# Antibody mutations against a DUF4406 domain-containing protein

Target, a DUF4406 domain-containing protein: MKKLFISQPMRGKSDEQIIAERRTAIQTAMHYLNEDVEVIDSFFKAAPHDAKPLWFLGKSLELLSTADVVYFADGWQDYRGCKIEHDCAEAYGIKIL

Starting antibody Fv, with heavy chain (HC) and light chain (LC) each numbered sequentially: VH: EVQLVESGGGLVQPGGSLRLSCAASGFTFRDYDMHWVRQAPGKGLEWVGLIDTSNGNTIYDPKFQDRATISADNSKNTAYLQMNSLRAEDTAVYYCARFSDSDRDYWGQGTLVTVSS VL: DIQMTQSPSSLSASVGDRVTITCRASRDIYKELNWYQQKPGKAPKVLIYYADKLIEGVPSRFSGSGSGTDYTLTISSLQPEDFATYYCLQSFVDPYTFGQGTKVEIK

Computed backbone of the complex, before any changes:
């Protein structure tokens, strides 16, 4: 099954916004691929107590490396982590939706 | 506080028509889709359709598309369900609802439509 | 359209029992599944959204789980006020579709 990575800034967003953006990302990927997709889970429960932002970005890039397609939710251009993920997707040839 | 109140139910003969109203208060009406759901006596819940109050676009379950019309009047904070060509199987309590992905839903108390000869 | 198959259609249980209700979707709904409680003569009340998130004010004995096509509502210790009919709803694609309901009755 094709894998979808969603680059989604979450600060300041309600659960409703986050869920709706994920729905849009999934439906966009399904339309493009003409098949159901597996969403790569990027929620981290087991982060070290004192994990720095770079640690989280590193884990996100590991997950991105397994993706067939990537979706960038609205507002991603305002977030350093999302911009780095976008640069990596472009540089390493992961399809950006 | 969010409140939805349905009205317009009653007894109707087969082949007849009915217009149901859903008066909304306590929230910005045009920010939310308004949904209609029905429940026949002793049966489960059945989604009828929705209206996007911001633009007037509607979506229906295909089984109702030929004979249901959902509309809204944003100046009155009211959604409507028009049902035509009613049959006995349309006997149900009709609810309007404001669904949310992250907060409680709000439902009216329902209005009973009885289709009987 | 997405078909929601809910099971069982009814069950009998005693206060204090653990109750499990399942819904199966005809295709992946990506956790966009809500659980509702309905008492006779009343409108449904949402308990859980997005498969596993508890609505504020709902008792913690209610929990949801699942992903893909298979979803579960669990009541860890049934209370007298929990005797009701329960429905799942998928909201991933239009039309929204409910499961047929599970009536939880006193044993």
């Amino acid at each position: 099954m094709k894998k979808l990575f969603i680059s989604q800034p979450m600060r300041g967003k309600s659960d409703e916004q986050i869920i709706a953006e994920r729905r849009t990302a999934i439906q966009t990927a399904m339309h493009y691929l003409n098949e159901d997709v597996e969403v790569i889970d990027s929620f981290f429960k087991a982060a070290p107590h004192d994990a720095k932002p770079l640690w989280f970005l590193g884990k996100s890039l590991e997950l991105l490396s397994t993706a067939d397609v990537v979706y960038f939710a609205d507002g991603w251009q305002d977030y350093r982590g999302c911009k780095i993920e976008h640069d990596c997707a472009e540089a390493y040839g992961i399809k950006i939706l | 506080e969010v409140q939805l109140v349905e009205s317009g139910g009653g007894l109707v003969q087969p082949g007849g028509s009915l217009r149901l109203s859903c008066a909304a208060s306590g929230f910005t009406f045009r920010d939310y889709d308004m949904h209609w759901v029905r429940q026949a006596p002793g049966k489960g819940l059945e989604w009828v359709g929705l209206i996007d109050t911001s633009n007037g676009n509607t979506i229906y379950d295909p089984k109702f598309q030929d004979r249901a019309t959902i509309s809204a009047d944003n100046s009155k904070n009211t959604a409507y369900l028009q049902m035509n060509s009613l049959r006995a199987e349309d006997t149900a309590v009709y609810y309007c609802a404001r669904f949310s992905d992250s907060d409680r839903d709000y439902w009216g108390q329902g209005t009973l439509v009885t289709v009987s000869s | 359209d997405i078909q929601m198959t809910q099971s069982p259609s009814s069950l009998s249980a005693s206060v204090g029992d653990r109750v499990t209700i399942t819904c199966r979707a005809s295709r992946d709904i990506y956790k966009e599944l809500n659980w509702y409680q309905q008492k006779p003569g009343k409108a449904p009340k949402v308990l859980i959204y997005y498969a596993d998130k508890l609505i504020e004010g709902v008792p913690s004995r209610f929990s949801g789980s699942g992903s893909g096509t298979d979803y579960t509502l669990t009541i860890s210790s049934l209370q007298p006020e929990d005797f009701a009919t329960y429905y799942c709803l998928q909201s991933f694609v239009d039309p929204y579709t409910f499961g047929q309901g599970t009536k939880v009755e006193i044993k």

All structures and binding effects here come from computation rather than experiment.

## Step 1: LC Y50H and LC F92L

Combining LC Y50H and LC F92L gave a far poorer predicted binder than the starting design. LC Y50, in CDR-L2, had rested against target I19. LC F92, in CDR-L3, had covered target R23, I26, Q27 and M30, with its backbone hydrogen-bonded to Q27. The variant could not be placed reliably on the target. Both replacements were smaller and may have left this helical surface poorly covered, though their effects could not be separated.

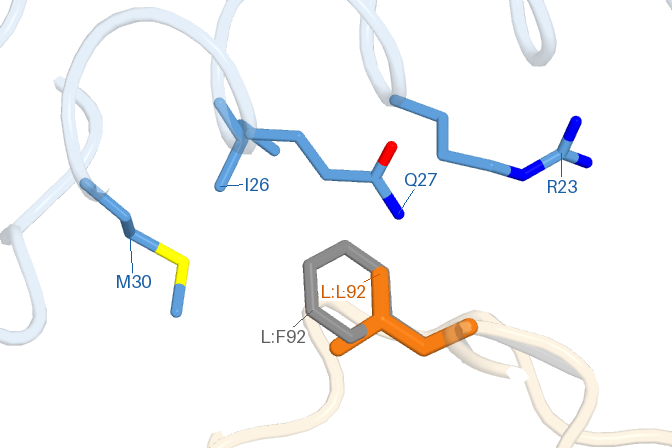
LC F92L overlaid on the earlier pose, with the old side chain gray, the new one orange and target R23, I26, Q27 and M30 blue. Each close-up shows one of several predicted models, with close polar atoms joined by dashes; the text follows the consensus of the predictions, so the two can differ.

## Step 2: HC D33K and LC D28N

HC D33K with LC D28N was computed to be favorable, and the variant became the running best. HC position 33, in CDR-H1, made no lasting target contact with either residue. In CDR-L1, LC D28 had made none either, while N28 grazed the target loop at D36 and V37. Removing a negative charge near target D36 may have eased repulsion, but neither mutation was tested alone.

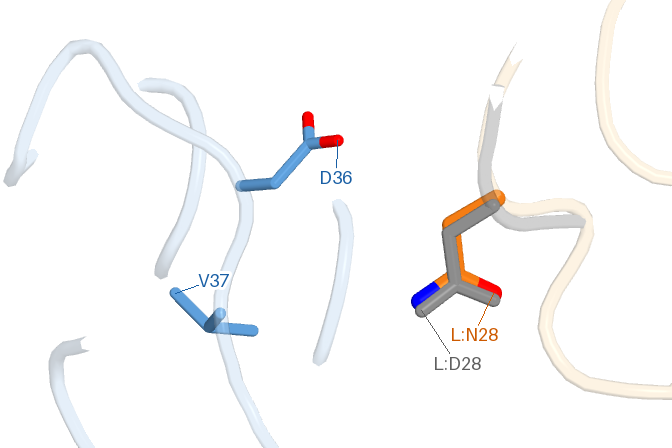
LC D28N with target D36 and V37.

## Step 3: LC Y50D

LC Y50D produced a much poorer predicted binder than the running best. The tyrosine had lain against target I19, and with aspartate no dependable binding arrangement emerged. A short, charged side chain is probably a weak substitute for a broad ring beside isoleucine.

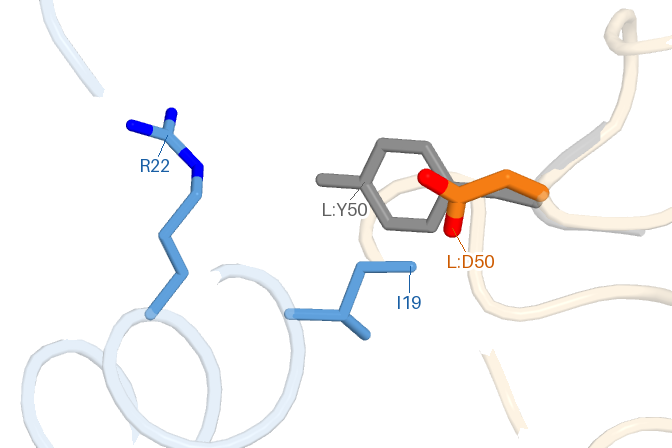
LC Y50D overlaid on the earlier pose, with target I19 and R22.

## Step 4: LC Y50A

LC Y50A was computed to be strongly unfavorable. Without the ring that had met target I19, the antibody's placement was uncertain. Alanine carries no charge, so the loss of tyrosine itself seemed enough to explain this result and that of step 3.

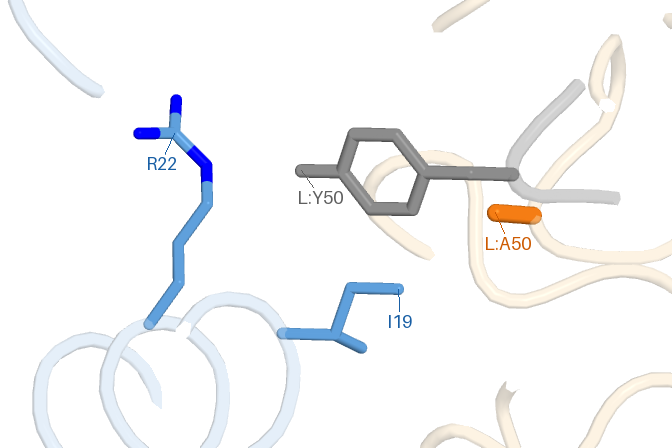
LC Y50A with target I19 and R22.

## Step 5: LC Y30P and LC Y50E

The variant with LC Y30P and LC Y50E was a far poorer predicted binder. LC Y30, in CDR-L1, had nestled against target I26, V37 and V39 and hydrogen-bonded to the V37 backbone, while LC Y50 had covered target I19. No trustworthy complex was obtained. Proline cannot reproduce tyrosine's reach and glutamate lacks its flat nonpolar face, so either could have been responsible.

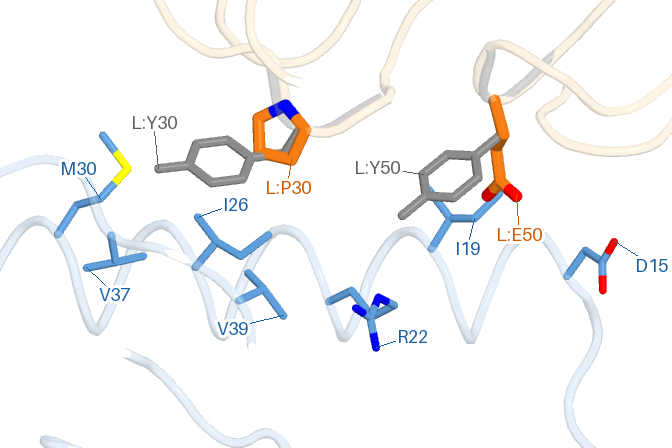
LC Y30P and LC Y50E overlaid on the earlier pose, with target residues including I19, I26, V37 and V39.

## Step 6: HC D101F and LC D94K

Together, HC D101F and LC D94K made a better predicted binder, which became the running best. HC D101, in CDR-H3, had contacted target E16 and I19 and formed a salt bridge with target R23, but it also sat close to E16's negative charge. F101 only brushed I19, and neighboring HC S102 lost its hydrogen bond to the E16 backbone. LC position 94, in CDR-L3, had no stable contact before or after.

The salt bridge was therefore dispensable in this combination. Relief of repulsion may have outweighed its loss, although the lysine could also have contributed by making the antibody less negative.

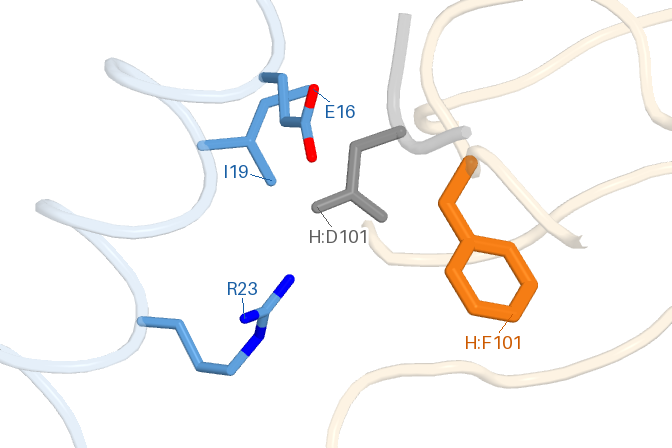
HC D101F with target E16, I19 and R23.

## Step 7: LC Y30L and LC Y49N

Pairing LC Y30L with LC Y49N was computed to be highly unfavorable. LC Y30 had bridged target I26 and the V37 and V39 loop. LC Y49, a framework residue, had hydrogen-bonded to target D15 and leaned on I19. The variant's binding position was unresolved. Leucine offers only nonpolar character and asparagine mainly hydrogen bonding, whereas each tyrosine had supplied both. Which loss mattered more was unclear.

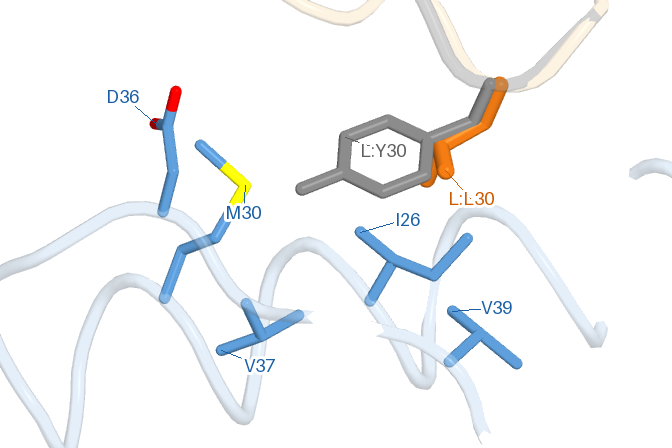
LC Y30L overlaid on the earlier pose, with target I26, M30, D36, V37 and V39.

## Step 8: HC Y32H

HC Y32H left predicted binding about the same and was not kept. Neither ring at this CDR-H1 position engaged the target consistently, which probably explains why this tyrosine could be replaced.

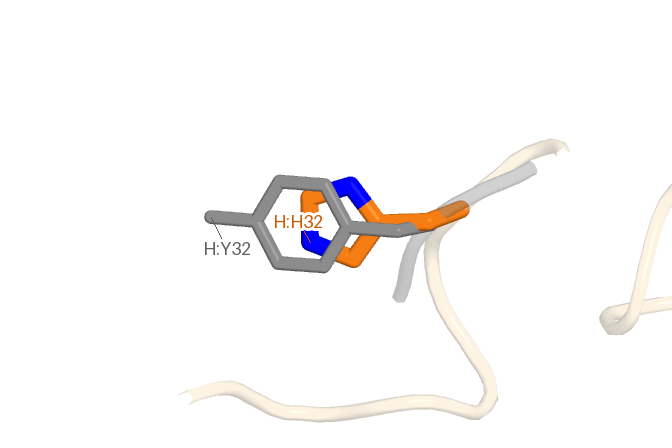
HC Y32H, with no target residue near enough to draw.

## Step 9: LC V93Y

LC V93Y yielded a better predicted binder and joined the running best. In CDR-L3, the valine had only skimmed target Q27, whereas the tyrosine settled against target M30. Methionine's flexible, sulfur-containing side chain pairs well with aromatic rings. That contact likely accounted for the gain, which came even though LC F92 lost its backbone hydrogen bond to Q27.

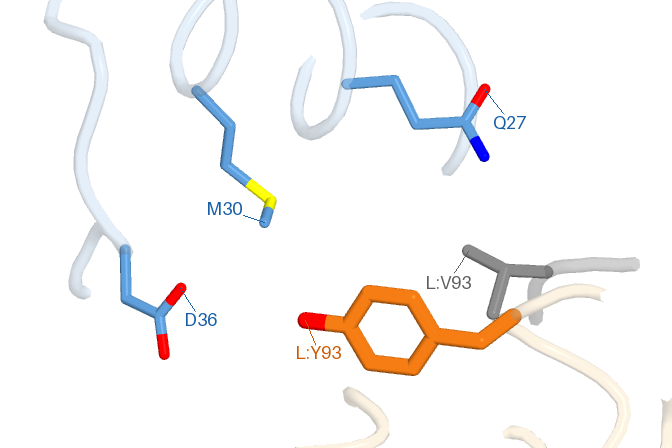
LC V93Y with target Q27, M30 and D36.

## Step 10: HC Y32H and LC D52S

HC Y32H with LC D52S was computed to be roughly neutral, so the running best stood. Neither HC position 32 nor LC position 52, in CDR-L2, held a target contact before or after. Removing an acidic residue evidently did not help everywhere.

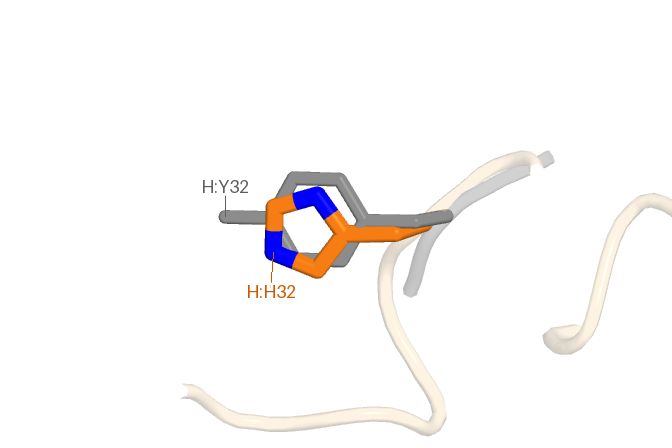
HC Y32H, with no target residue within drawing range.

## Step 11: HC D103E and LC D52S

Introducing HC D103E and LC D52S gave a comparable predicted binder, and neither was retained. Both positions, in CDR-H3 and CDR-L2 respectively, remained without steady target partners. The LC F92 backbone regained its hydrogen bond to target Q27 with no evident benefit, suggesting that this bond counted for little.

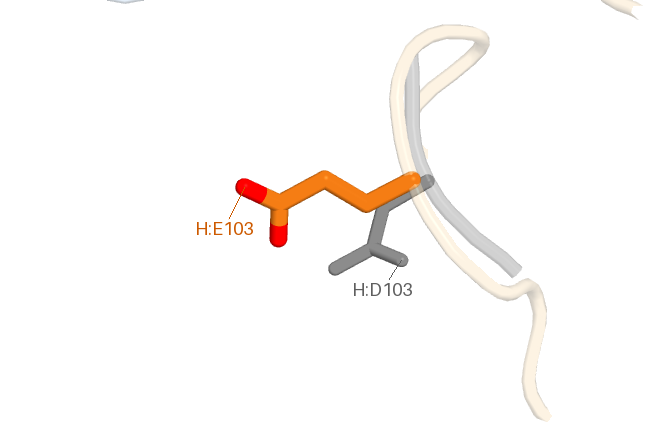
HC D103E, with no target residue close enough to show.

## Step 12: HC S102D and LC Y93D

HC S102D and LC Y93D together were computed to be very unfavorable. HC D102 kept the serine's contacts with target D15 and E16 and added a hydrogen bond to the E16 backbone, but brought a like charge close to E16. LC D93 gave up the tyrosine's contact with target M30 and only grazed Q27, while the LC F92 backbone bond to Q27 returned. Repulsion, lost packing or both probably outweighed the added hydrogen bonding.

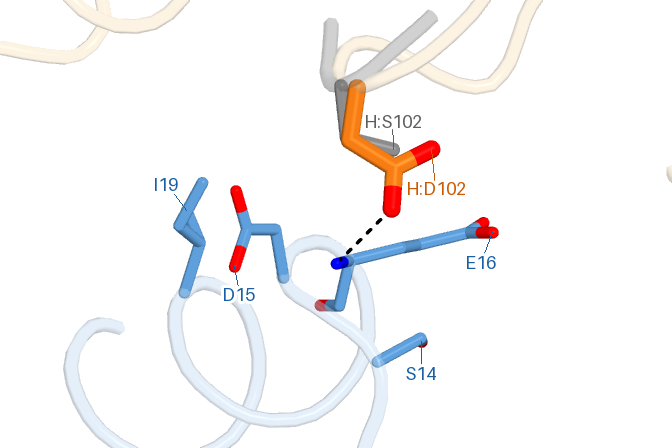
HC S102D with target S14, D15, E16 and I19.

## Step 13: LC R27Y and LC E32D

With LC R27Y and LC E32D, both in CDR-L1, the antibody was a much poorer predicted binder. LC R27 had formed a salt bridge with target D36, and the tyrosine found no lasting partner. LC D32 preserved the salt bridge to target R23 but, being shorter, lost the glutamate's packing against I19 and R23. A new hydrogen bond from LC Y50 to target R22 did not compensate. The missing charge pair and the shortened side chain were both plausible causes.

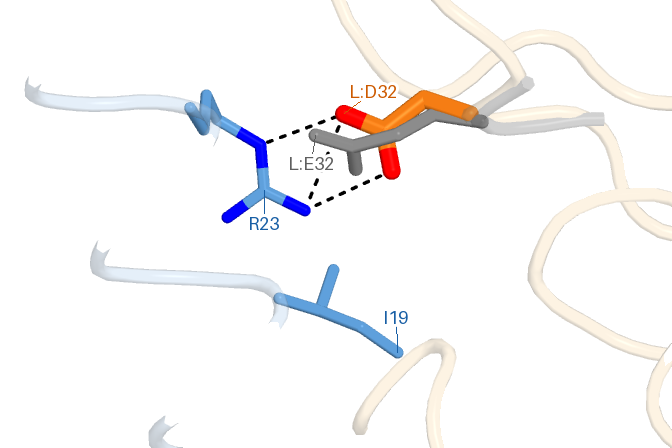
LC E32D with target I19 and R23.

## Step 14: LC F92Y and LC Y93S

LC F92Y plus LC Y93S was computed to be strongly unfavorable. LC F92 had sat against target R23, I26 and M30, with LC Y93 also on M30, and the variant had no well-defined placement. The added hydroxyl at 92 may have fitted poorly on this largely nonpolar patch, or serine may have left M30 exposed. Since the small valine had earlier been tolerated at 93, lost bulk there seemed an incomplete explanation.

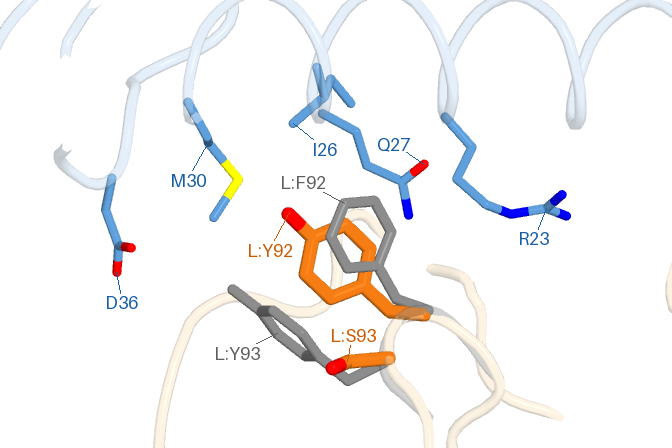
LC F92Y and LC Y93S overlaid on the earlier pose, with target R23, I26, Q27, M30 and D36.

## Step 15: LC Y30A

On its own, LC Y30A made a far poorer predicted binder. Alanine removed the side chain that had covered target I26 and V39 and hydrogen-bonded to the V37 backbone, and the complex could no longer be modelled with confidence. This pointed to LC Y30 as an anchor, consistent with steps 5 and 7, without separating the ring's role from the hydroxyl's.

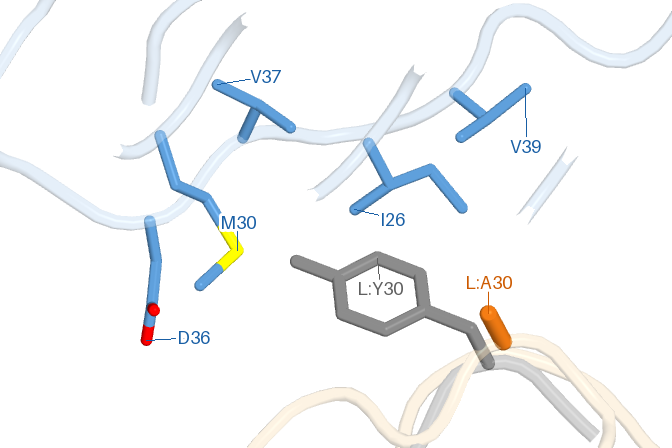
LC Y30A with target I26, M30, D36, V37 and V39.

## Step 16: HC N55D

HC N55D was computed to make little difference and was not carried forward. This CDR-H2 position had no persistent target contact in either form, so the new charge presumably had little to act on.

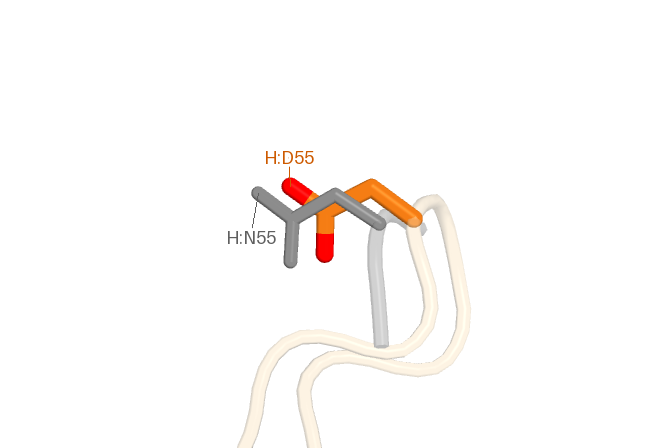
HC N55D, with no target residue near enough to draw.

## Step 17: LC Y50D and LC Y93F

LC Y50D with LC Y93F gave a poorer predicted binder, leaving the running best unchanged. LC F93 kept the contact with target M30. Unlike in step 3, LC D50 was modelled in place, touching target I19 and forming a salt bridge with R22, while the LC Y30 backbone gained a hydrogen bond to R22. Given the earlier results at position 50, aspartate probably still fell short of the ring, though a cost from LC Y93F could not be excluded.

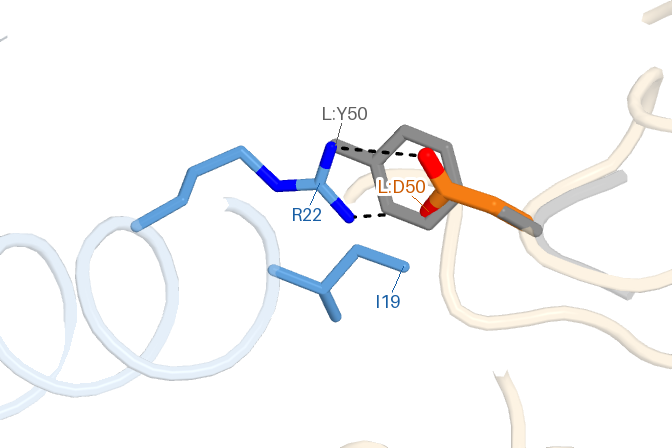
LC Y50D with target I19 and R22.

## The final design

The best design overall came from step 9 and carried HC D33K, HC D101F, LC D28N, LC V93Y and LC D94K. It was a far better predicted binder than the start, with a confidently modelled interface.

Final sequences: VH: EVQLVESGGGLVQPGGSLRLSCAASGFTFRDYKMHWVRQAPGKGLEWVGLIDTSNGNTIYDPKFQDRATISADNSKNTAYLQMNSLRAEDTAVYYCARFSFSDRDYWGQGTLVTVSS VL: DIQMTQSPSSLSASVGDRVTITCRASRNIYKELNWYQQKPGKAPKVLIYYADKLIEGVPSRFSGSGSGTDYTLTISSLQPEDFATYYCLQSFYKPYTFGQGTKVEIK

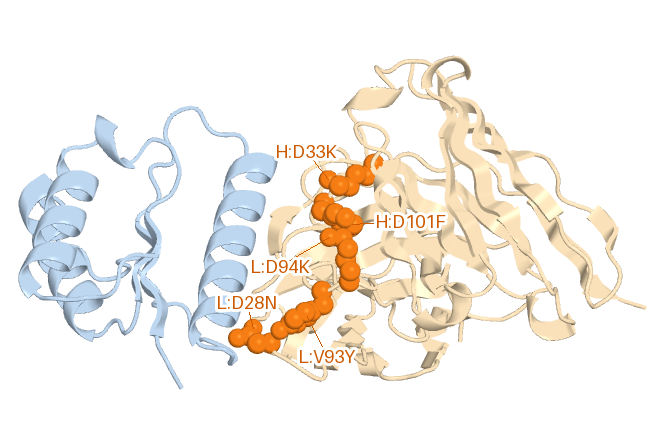
The final complex, with the target pale blue, the binder pale orange and side chains that differ from the start as orange spheres.

## What this target wants from a binder

The predictions favored an interface carried mainly by LC aromatics. Single mutations gave the clearest support to LC Y30, spanning target I26 and the V37 and V39 loop, LC Y50 on target I19, and LC Y93 on target M30. LC Y49 at target D15 and I19, and LC F92 across target R23, I26 and M30, also looked worth keeping, though they were changed only in pairs.

Paired mutations likewise suggested keeping a positive LC R27 opposite target D36, a glutamate's length and charge at LC 32 opposite target R23, and uncharged residues at HC 101 and 102 near target D15 and E16.

The predictions argued against shrinking the contacting rings, placing acids beside the target's acidic residues, or trading aromatic packing for an extra salt bridge or hydrogen bond. The mutations tried at HC 32, 55 and 103 and LC 52, which lacked steady target contacts, made little computed difference.